# Stepwise mutation of a minibinder against an aminoglycoside acetyltransferase

The target was aminoglycoside N(6')-acetyltransferase type 1 from Sphingomonadaceae.

Target sequence: MTSPPVSSSTIPMPRAAAAAARASRSDRLKVAPARPSDIPAWADMRAALWPDADRDELEEELEFLLDEPDRLWNLILFNEGGRPVGFAEVQLRALFDGSPVEPYPHLEAIWIAPEHRRSGAARMLLDAIEARARAGDYEMLGSDADLDNILSHQWHEALGFEEAGRQVLYRKPL

Starting binder sequence: METPKEFVERSIKEKKSKKEFLRLFKRELGASFTYEQIQQAKRAVENPGTSPEQRAFYEDTLSGYEIFKKYYGNQ

Predicted structure:
């Protein structure tokens, strides 16, 4: 379900100024690899994504996620003030639908702070993941969703994923 | 190819440390026991739409995770 695109402000902007304003908001966000100094904010964001999880366990995992940066791609989205406002976690998997395959990147988690949703933030994280995947000559990006999660399915399709199986396995040709 | 449970059992038999196990598990199987991967496995096992072959894989993963927690949980 999409939010209404109309805001309370309806004053028209000149076309060039409106395009610059939208690009400026999107261009002020930065994506960078996660660092050890990011762990506290990253754990807070993981706890927001998984509120029923034990936060200490979520934080403990992050040291292990940082140990193999070639196989575990962890990205933080920063606002213009340098505050973390989103993250994504990618792991190379060698199993697809239970069968051995050549390693491929799989999107394990993605979260965007509510104030940045529907503003291109998720696309920025995904673009960085896709660029890295293409640079490594990977042919797909995998993802999962629950069968009954219609919003997740719509999200995946809007971002260019296609259904690969009835366990709601997703992949994106690169 | 070893299943996740078999990999855990071999690692314990070979007395690998927790850190070494996790590194090799990721490298050799492309797998991990992160929170989200375990939750995904639990959901798949509970989902009636999961095929018998996929259910067996996820049940093996969850069984391996319990063994992993028992042996490595205090390291």
């Amino acid at each position: 379900m999409t939010s209404p695109p109309v805001s309370s402000s309806t004053i028209p902007m000149p076309r060039a100024a409106a395009a610059a304003a939208r690009a400026s908001r999107s261009d002020r966000l930065k994506v960078a690899p996660a660092r050890p100094s990011d762990i506290p904010a990253w754990a807070d964001m993981r706890a927001a994504l998984w509120p029923d999880a034990d936060r200490d366990e979520l934080e403990e995992e992050l040291e292990f996620l940082l140990d193999e940066p070639d196989r575990l791609w962890n990205l933080i989205l920063f606002n213009e003030g340098g505050r973390p406002v989103g993250f994504a976690e990618v792991q190379l998997r060698a199993l697809f639908d239970g069968s051995p395959v050549e390693p491929y990147p799989h999107l394990e988690a993605i979260w965007i702070a509510p104030e940045h949703r529907r503003s291109g933030a998720a696309r920025m994280l995904l673009d960085a993941i896709e660029a890295r995947a293409r640079a490594g000559d990977y042919e797909m990006l995998g993802s999962d969703a629950d069968l009954d999660n219609i919003l997740s399915h719509q999200w995946h399709e809007a971002l260019g994923f296609e259904e690969a199986g009835r366990q709601v396995l997703y992949r994106k040709p690169l | 190819m070893e299943t996740p449970k078999e990999f855990v059992e071999r690692s314990i038999k070979e007395k690998k440390s927790k850190k070494e196990f996790l590194r090799l598990f990721k490298r050799e199987l492309g797998a991990s026991f992160t929170y989200e991967q375990i939750q995904q496995a639990k959901r798949a096992v509970e989902n009636p739409g999961t095929s018998p072959e996929q259910r067996a894989f996820y049940e093996d993963t969850l069984s391996g995770y319990e063994i992993f927690k028992k042996y490595y949980g205090n390291q």

All structures and outcomes described here were computed, and none was measured.

## Step 1: Serine 51 to tyrosine

The first mutation replaced Ser51, in a binder loop, with tyrosine. The starting design, serving as the parent, could not be placed reliably on the target, so the serine had no known partners. In the model, binding moved downward. The variant's placement was also uncertain, leaving the cost of the bulky ring unexplained, and serine was kept.

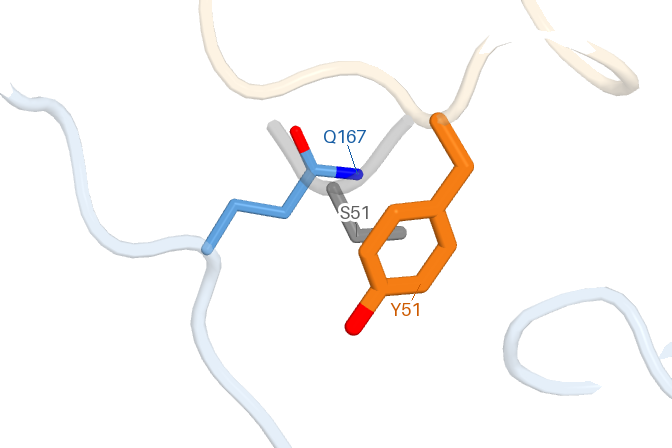
Serine 51 to tyrosine with target Gln167, showing the old side chain in gray, the new one in orange and the target in blue. Here and below, any dashes link polar atoms that lie close in one sampled model; the text goes by what most predictions agree on, which may be fewer bonds.

## Step 2: Arginine 27 to tryptophan

Arg27, in the binder's second helix, had no assignable contacts when it was changed to tryptophan. As a result of the mutation, predicted affinity was lost, and arginine stayed. A positive charge had given way to a large aromatic group, but no dependable complex showed which change mattered.

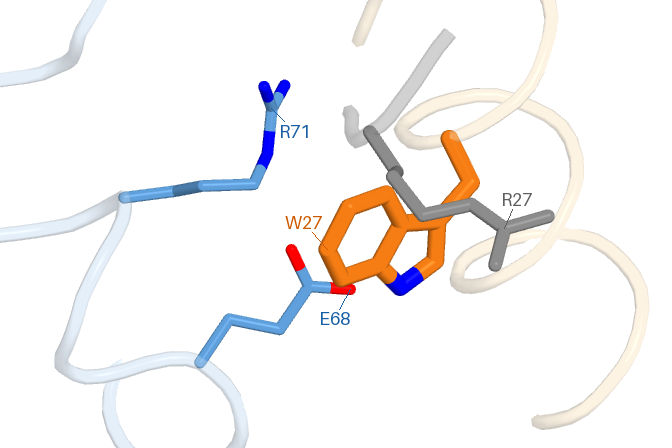
Arginine 27 to tryptophan, with target Glu68 and Arg71.

## Step 3: Lysine 19 to valine

Lys19, on the same binder helix and likewise without established partners, became valine. This mutation weakened predicted affinity and was dropped. The binding geometry remained unresolved, though valine both removes a charge and suits helices less well than lysine, and either could have contributed.

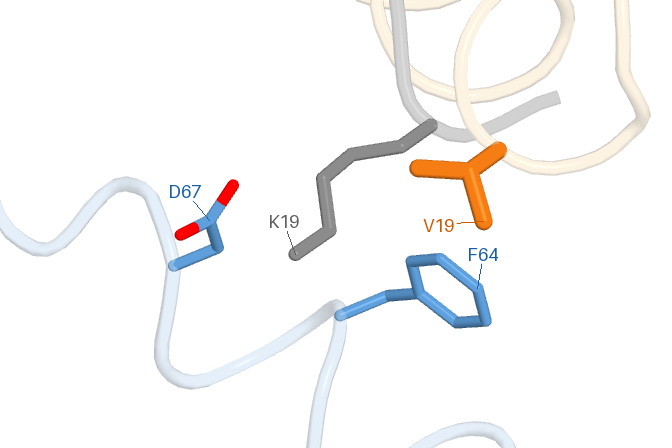
Lysine 19 to valine, with target Phe64 and Asp67.

## Step 4: Tyrosine 35 to isoleucine

Isoleucine replaced Tyr35 in the binder's third helix, where the parent's contacts were uncertain. Versus the parent, the variant was predicted to be the weaker binder, so tyrosine remained. Isoleucine is hydrophobic but lacks the flat ring and hydroxyl. With no reliable pose, neither loss could be tied to the result.

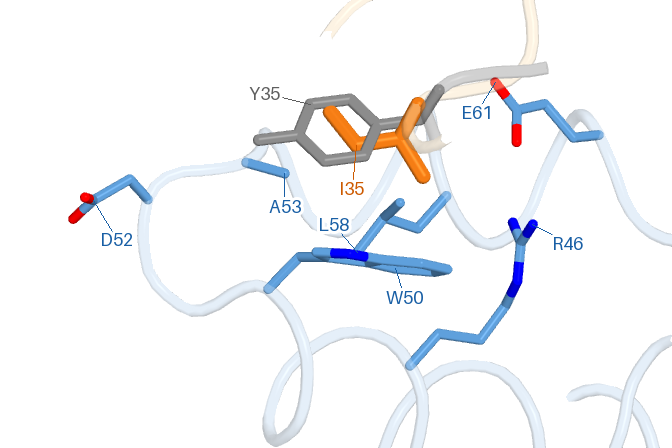
Tyrosine 35 to isoleucine, with target residues including Trp50, Ala53, Leu58 and Glu61.

## Step 5: Arginine 23 to lysine

Binder Arg23, in the second helix and with no trustworthy contacts, was exchanged for lysine. When lysine went in, computed affinity fell, and the parent was retained. No contacts could explain this. Since both residues are positive, arginine's shape or richer hydrogen bonding may have mattered.

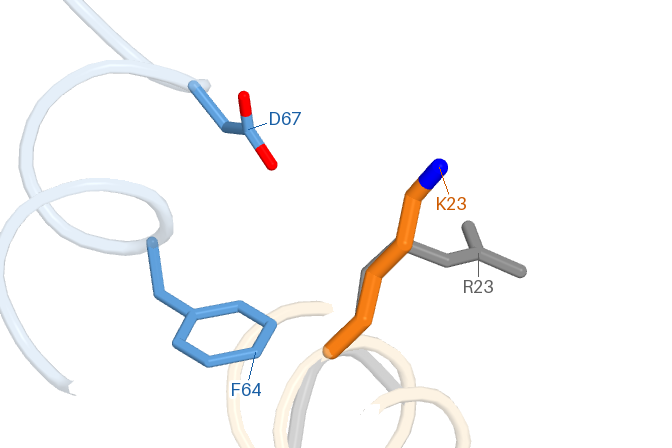
Arginine 23 to lysine, with target Phe64 and Asp67 and the old binder overlaid on the new pose.

## Step 6: Tyrosine 35 to tryptophan

Binder Tyr35, its partners still unknown, was this time changed to tryptophan. Modelled binding moved down relative to the parent, and the mutation was discarded. Again no convincing complex emerged. Together with the isoleucine result, this suggested that hydrophobic or aromatic character alone could not stand in for tyrosine.

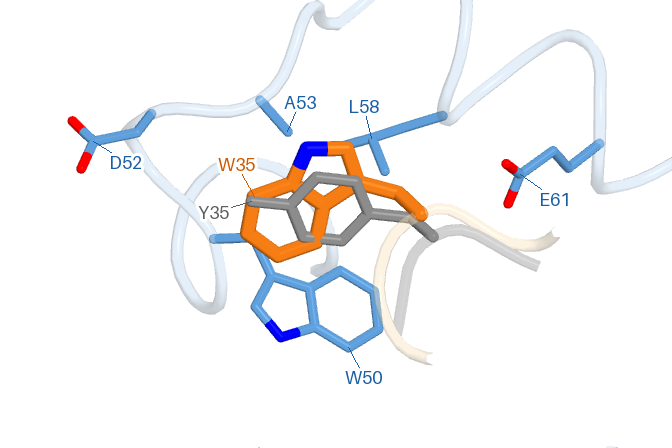
Tyrosine 35 to tryptophan, with target Trp50, Asp52, Ala53, Leu58 and Glu61.

## Step 7: Arginine 43 to glutamate

Glutamate reversed the charge of Arg43, a residue in the binder's third helix with undetermined contacts. Predicted affinity was lost as a result, so arginine was kept. The target carries many acidic residues that might repel added negative charge, but the variant's position was too uncertain to confirm this.

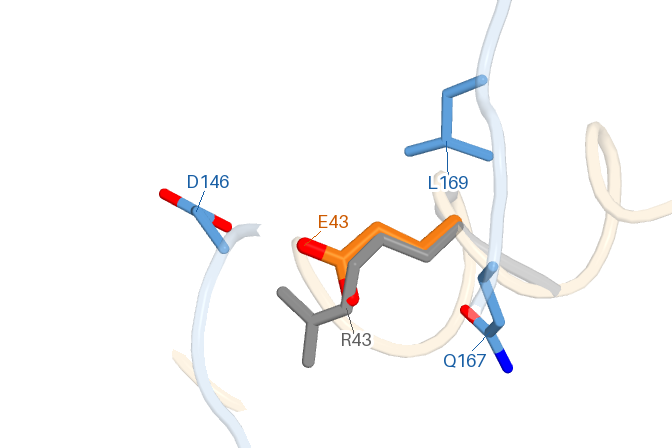
Arginine 43 to glutamate, with target Asp146, Gln167 and Leu169 and the old binder overlaid on the new pose.

## Step 8: Glutamate 36 to valine

Glu36, also in the binder's third helix and without defined partners, became valine. The mutation greatly improved predicted affinity, and this variant became the parent.

The binder now took a credible position, with Val36 resting against target Trp50 and Glu108. Glutamate at that spot would probably have faced repulsion from Glu108 and paid to shed its water beside the tryptophan ring. A small nonpolar side chain would avoid both costs.

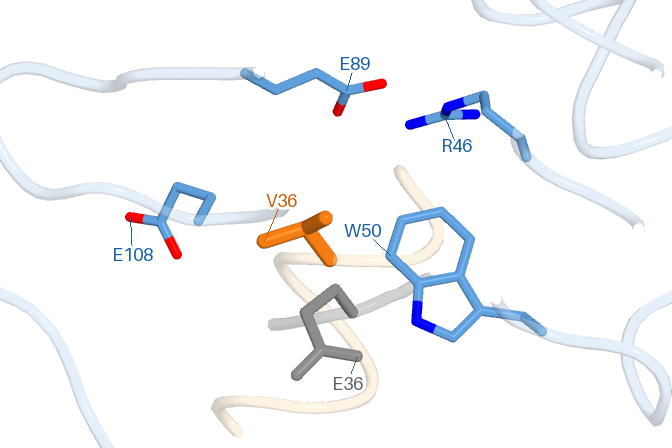
Glutamate 36 to valine, with target Arg46, Trp50, Glu89 and Glu108.

## Step 9: Lysine 69 to tyrosine

In the Val36 parent, Lys69 of the fourth helix formed a salt bridge with target Glu57. The variant with tyrosine there was predicted to be the weaker binder and was set aside. Tyr69 only grazed Glu57, and the binder shifted on the target. Loss of the charge pair was the likely cause.

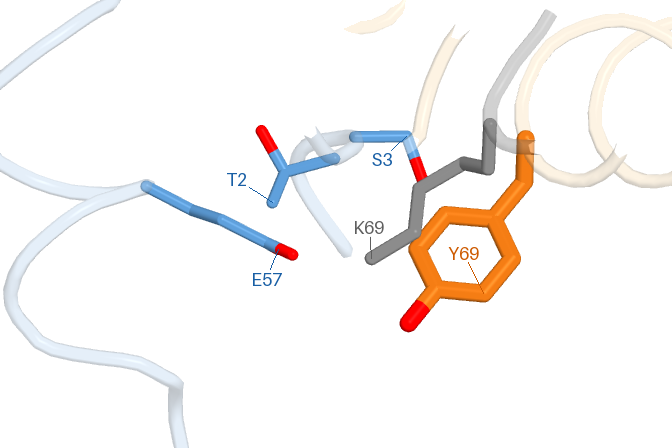
Lysine 69 to tyrosine, with target Thr2, Ser3 and Glu57.

## Step 10: Glutamine 40 to glutamate

Gln40, in the binder's third helix, lightly touched target Gln91, Arg93 and Glu108. When glutamate was put in its place, predicted affinity roughly held, and the parent was unchanged.

Glu40 formed a salt bridge with Arg93, and the pose moved. The attraction may have been offset by the nearby negative Glu108 or by the cost of partly burying a charge.

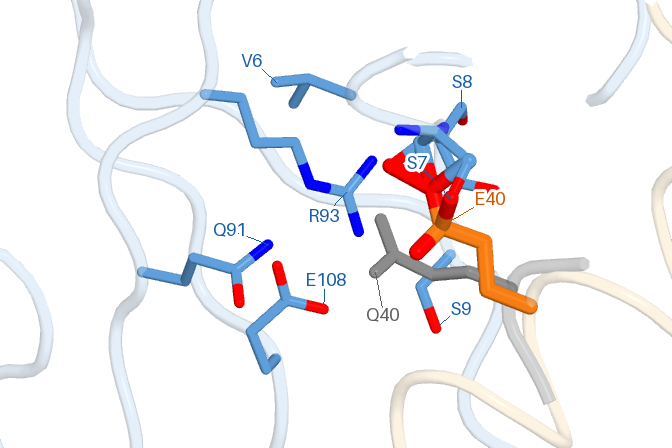
Glutamine 40 to glutamate, with target residues including Gln91, Arg93 and Glu108.

## Step 11: Tyrosine 58 to valine

Valine replaced Tyr58, which brushed target Leu95 from the binder's fourth helix. According to the model, binding moved neither clearly up nor down, and tyrosine stayed.

Val58 made no consistent target contact. Elsewhere, binder Lys26 gained a salt bridge with target Asp67, and binder Gln40 a hydrogen bond to target Glu108. Either the ring had contributed little, or these gains balanced its loss.

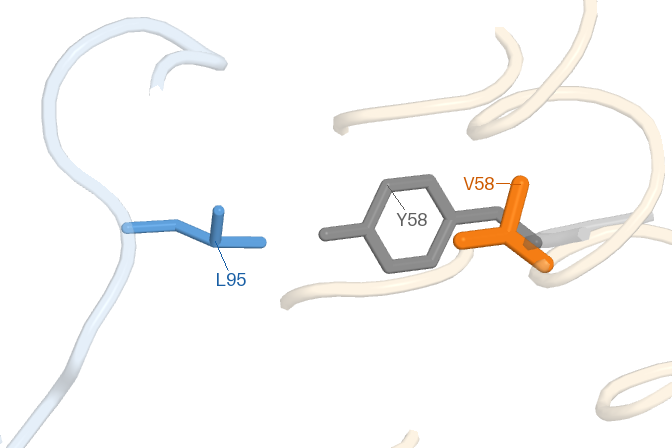
Tyrosine 58 to valine, with target Leu95.

## Step 12: Glutamine 54 to leucine

Gln54, in the binder's fourth helix, made glancing contact with target Leu95 and Gly98 before its change to leucine. Predicted affinity was essentially neither gained nor lost, so the mutation was not carried forward. Leu54 found no stable partner, suggesting that its hydrophobic surface went unused and that little had been given up.

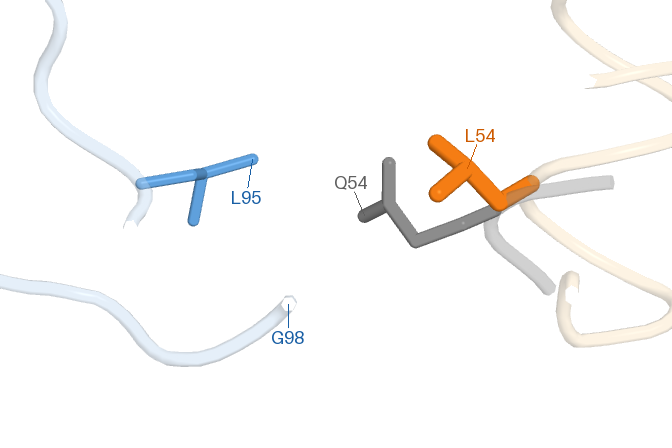
Glutamine 54 to leucine, with target Leu95 and Gly98.

## Step 13: Threonine 34 to histidine

Thr34, in the loop before the binder's third helix, lay against target Glu61. Mutation to histidine weakened modelled affinity, and threonine was retained.

His34 still met Glu61 and also reached target Leu65, so contacts alone did not explain the decline. Threonine often caps the start of a helix, and histidine may have filled that role less well.

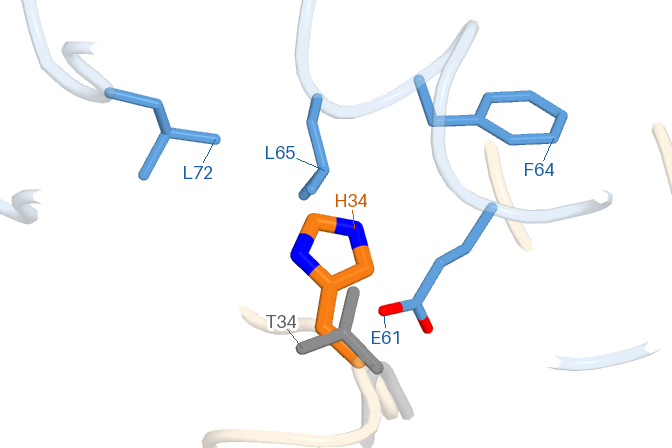
Threonine 34 to histidine, with target Glu61, Phe64, Leu65 and Leu72.

## Step 14: Leucine 22 to arginine

Leu22, which sat against target Phe64 from the binder's second helix, was changed to arginine. Versus the parent, this variant was predicted to be the stronger binder. It became the new parent, carrying Arg22 and Val36.

Arg22 kept the Phe64 contact and added one with target Glu61. Its long stem could apparently still cover the ring while its positive tip complemented an acidic target helix.

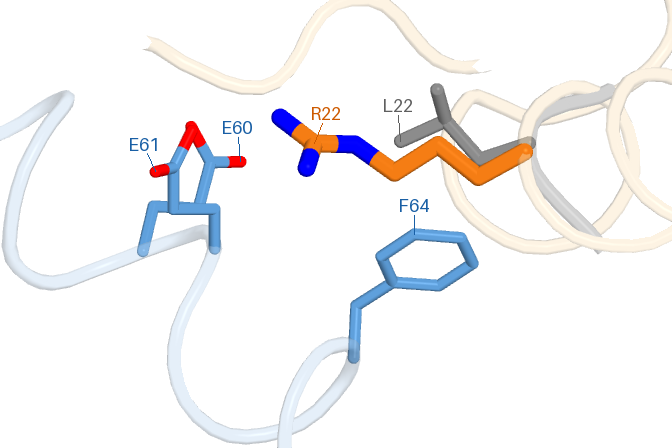
Leucine 22 to arginine, with target Glu60, Glu61 and Phe64.

## Step 15: Lysine 26 to leucine

Lys26, one turn along the same binder helix, contacted target Phe64, Glu68 and Arg71, with its positive charge close to that of Arg71. When leucine was put there, predicted affinity rose sharply, and the mutation was kept.

Leu26 retained those partners and also reached target Leu72 and Gln91. The binder repositioned: its Lys19 formed a salt bridge with target Asp67, its Arg23 packed and paired with target Glu68, and its Arg22 no longer lay against target Glu61. Relief of repulsion and better nonpolar packing probably acted together with the new charge pairs.

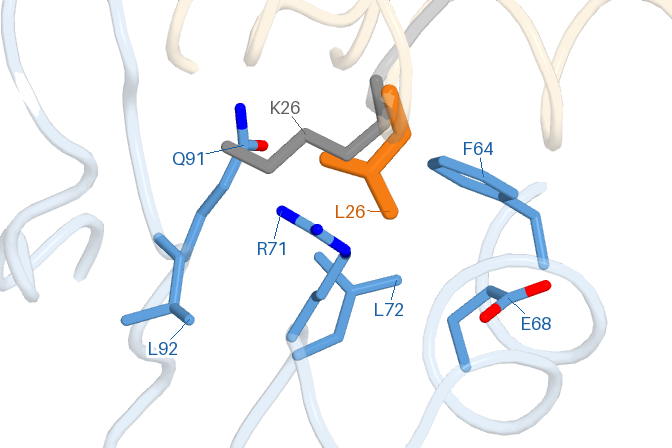
Lysine 26 to leucine, with target Phe64, Glu68, Arg71, Leu72, Gln91 and Leu92 and the old binder overlaid on the new pose.

## What the predictions favored

The best design combined glutamate 36 to valine, leucine 22 to arginine and lysine 26 to leucine. It ranked far above the start and had a confidently predicted interface.

Final binder sequence: METPKEFVERSIKEKKSKKEFRRLFLRELGASFTYVQIQQAKRAVENPGTSPEQRAFYEDTLSGYEIFKKYYGNQ

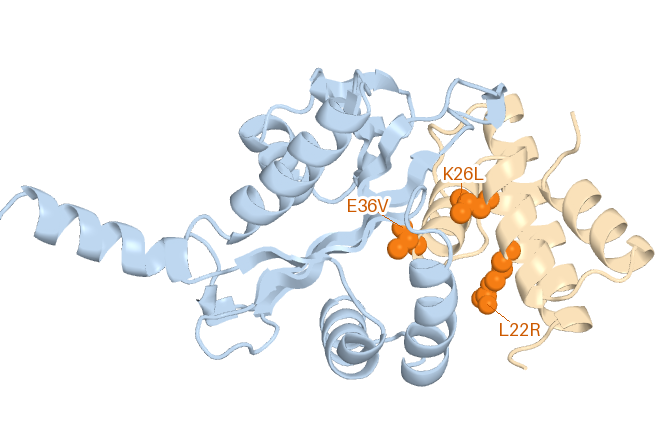
The whole final complex, with the target pale blue, the binder pale orange and the side chains that differ from the start as orange spheres.

The predictions most strongly favored nonpolar side chains at two binder positions that lay near a like charge on the target: valine at 36, against target Trp50 and Glu108, and leucine at 26, against target Phe64, Arg71 and Leu72.

Along the target's acidic helix, they favored positive side chains. In the final model, binder Lys18 and Arg22 paired with target Glu60, Lys19 with Asp67, Arg23 with Asp67 and Glu68, and Arg27 with Glu68. Farther away, binder Arg43 paired with target Asp146.

Threonine was preferred at binder position 34, beside target Glu61 and Phe64, and tyrosine at 35, against target Trp50, Ala53 and Leu58. Binder Gly30, Ser32 and Gln37 hydrogen bonded to target Gln91, and binder Phe57 covered target Leu95 and Gly98, although these positions were never varied. The mutations tried at binder positions 40, 54 and 58 made little difference.

The predictions argued against glutamate at binder position 36, lysine at 26, histidine at 34 and tyrosine at 69. They also disfavored the replacements tried for binder Lys19, Arg23, Arg27, Tyr35, Arg43 and Ser51, though those comparisons lacked a reliable pose. Overall, they favored a binder with nonpolar packing at 26 and 36, flanked by positive charges facing the target's acidic residues.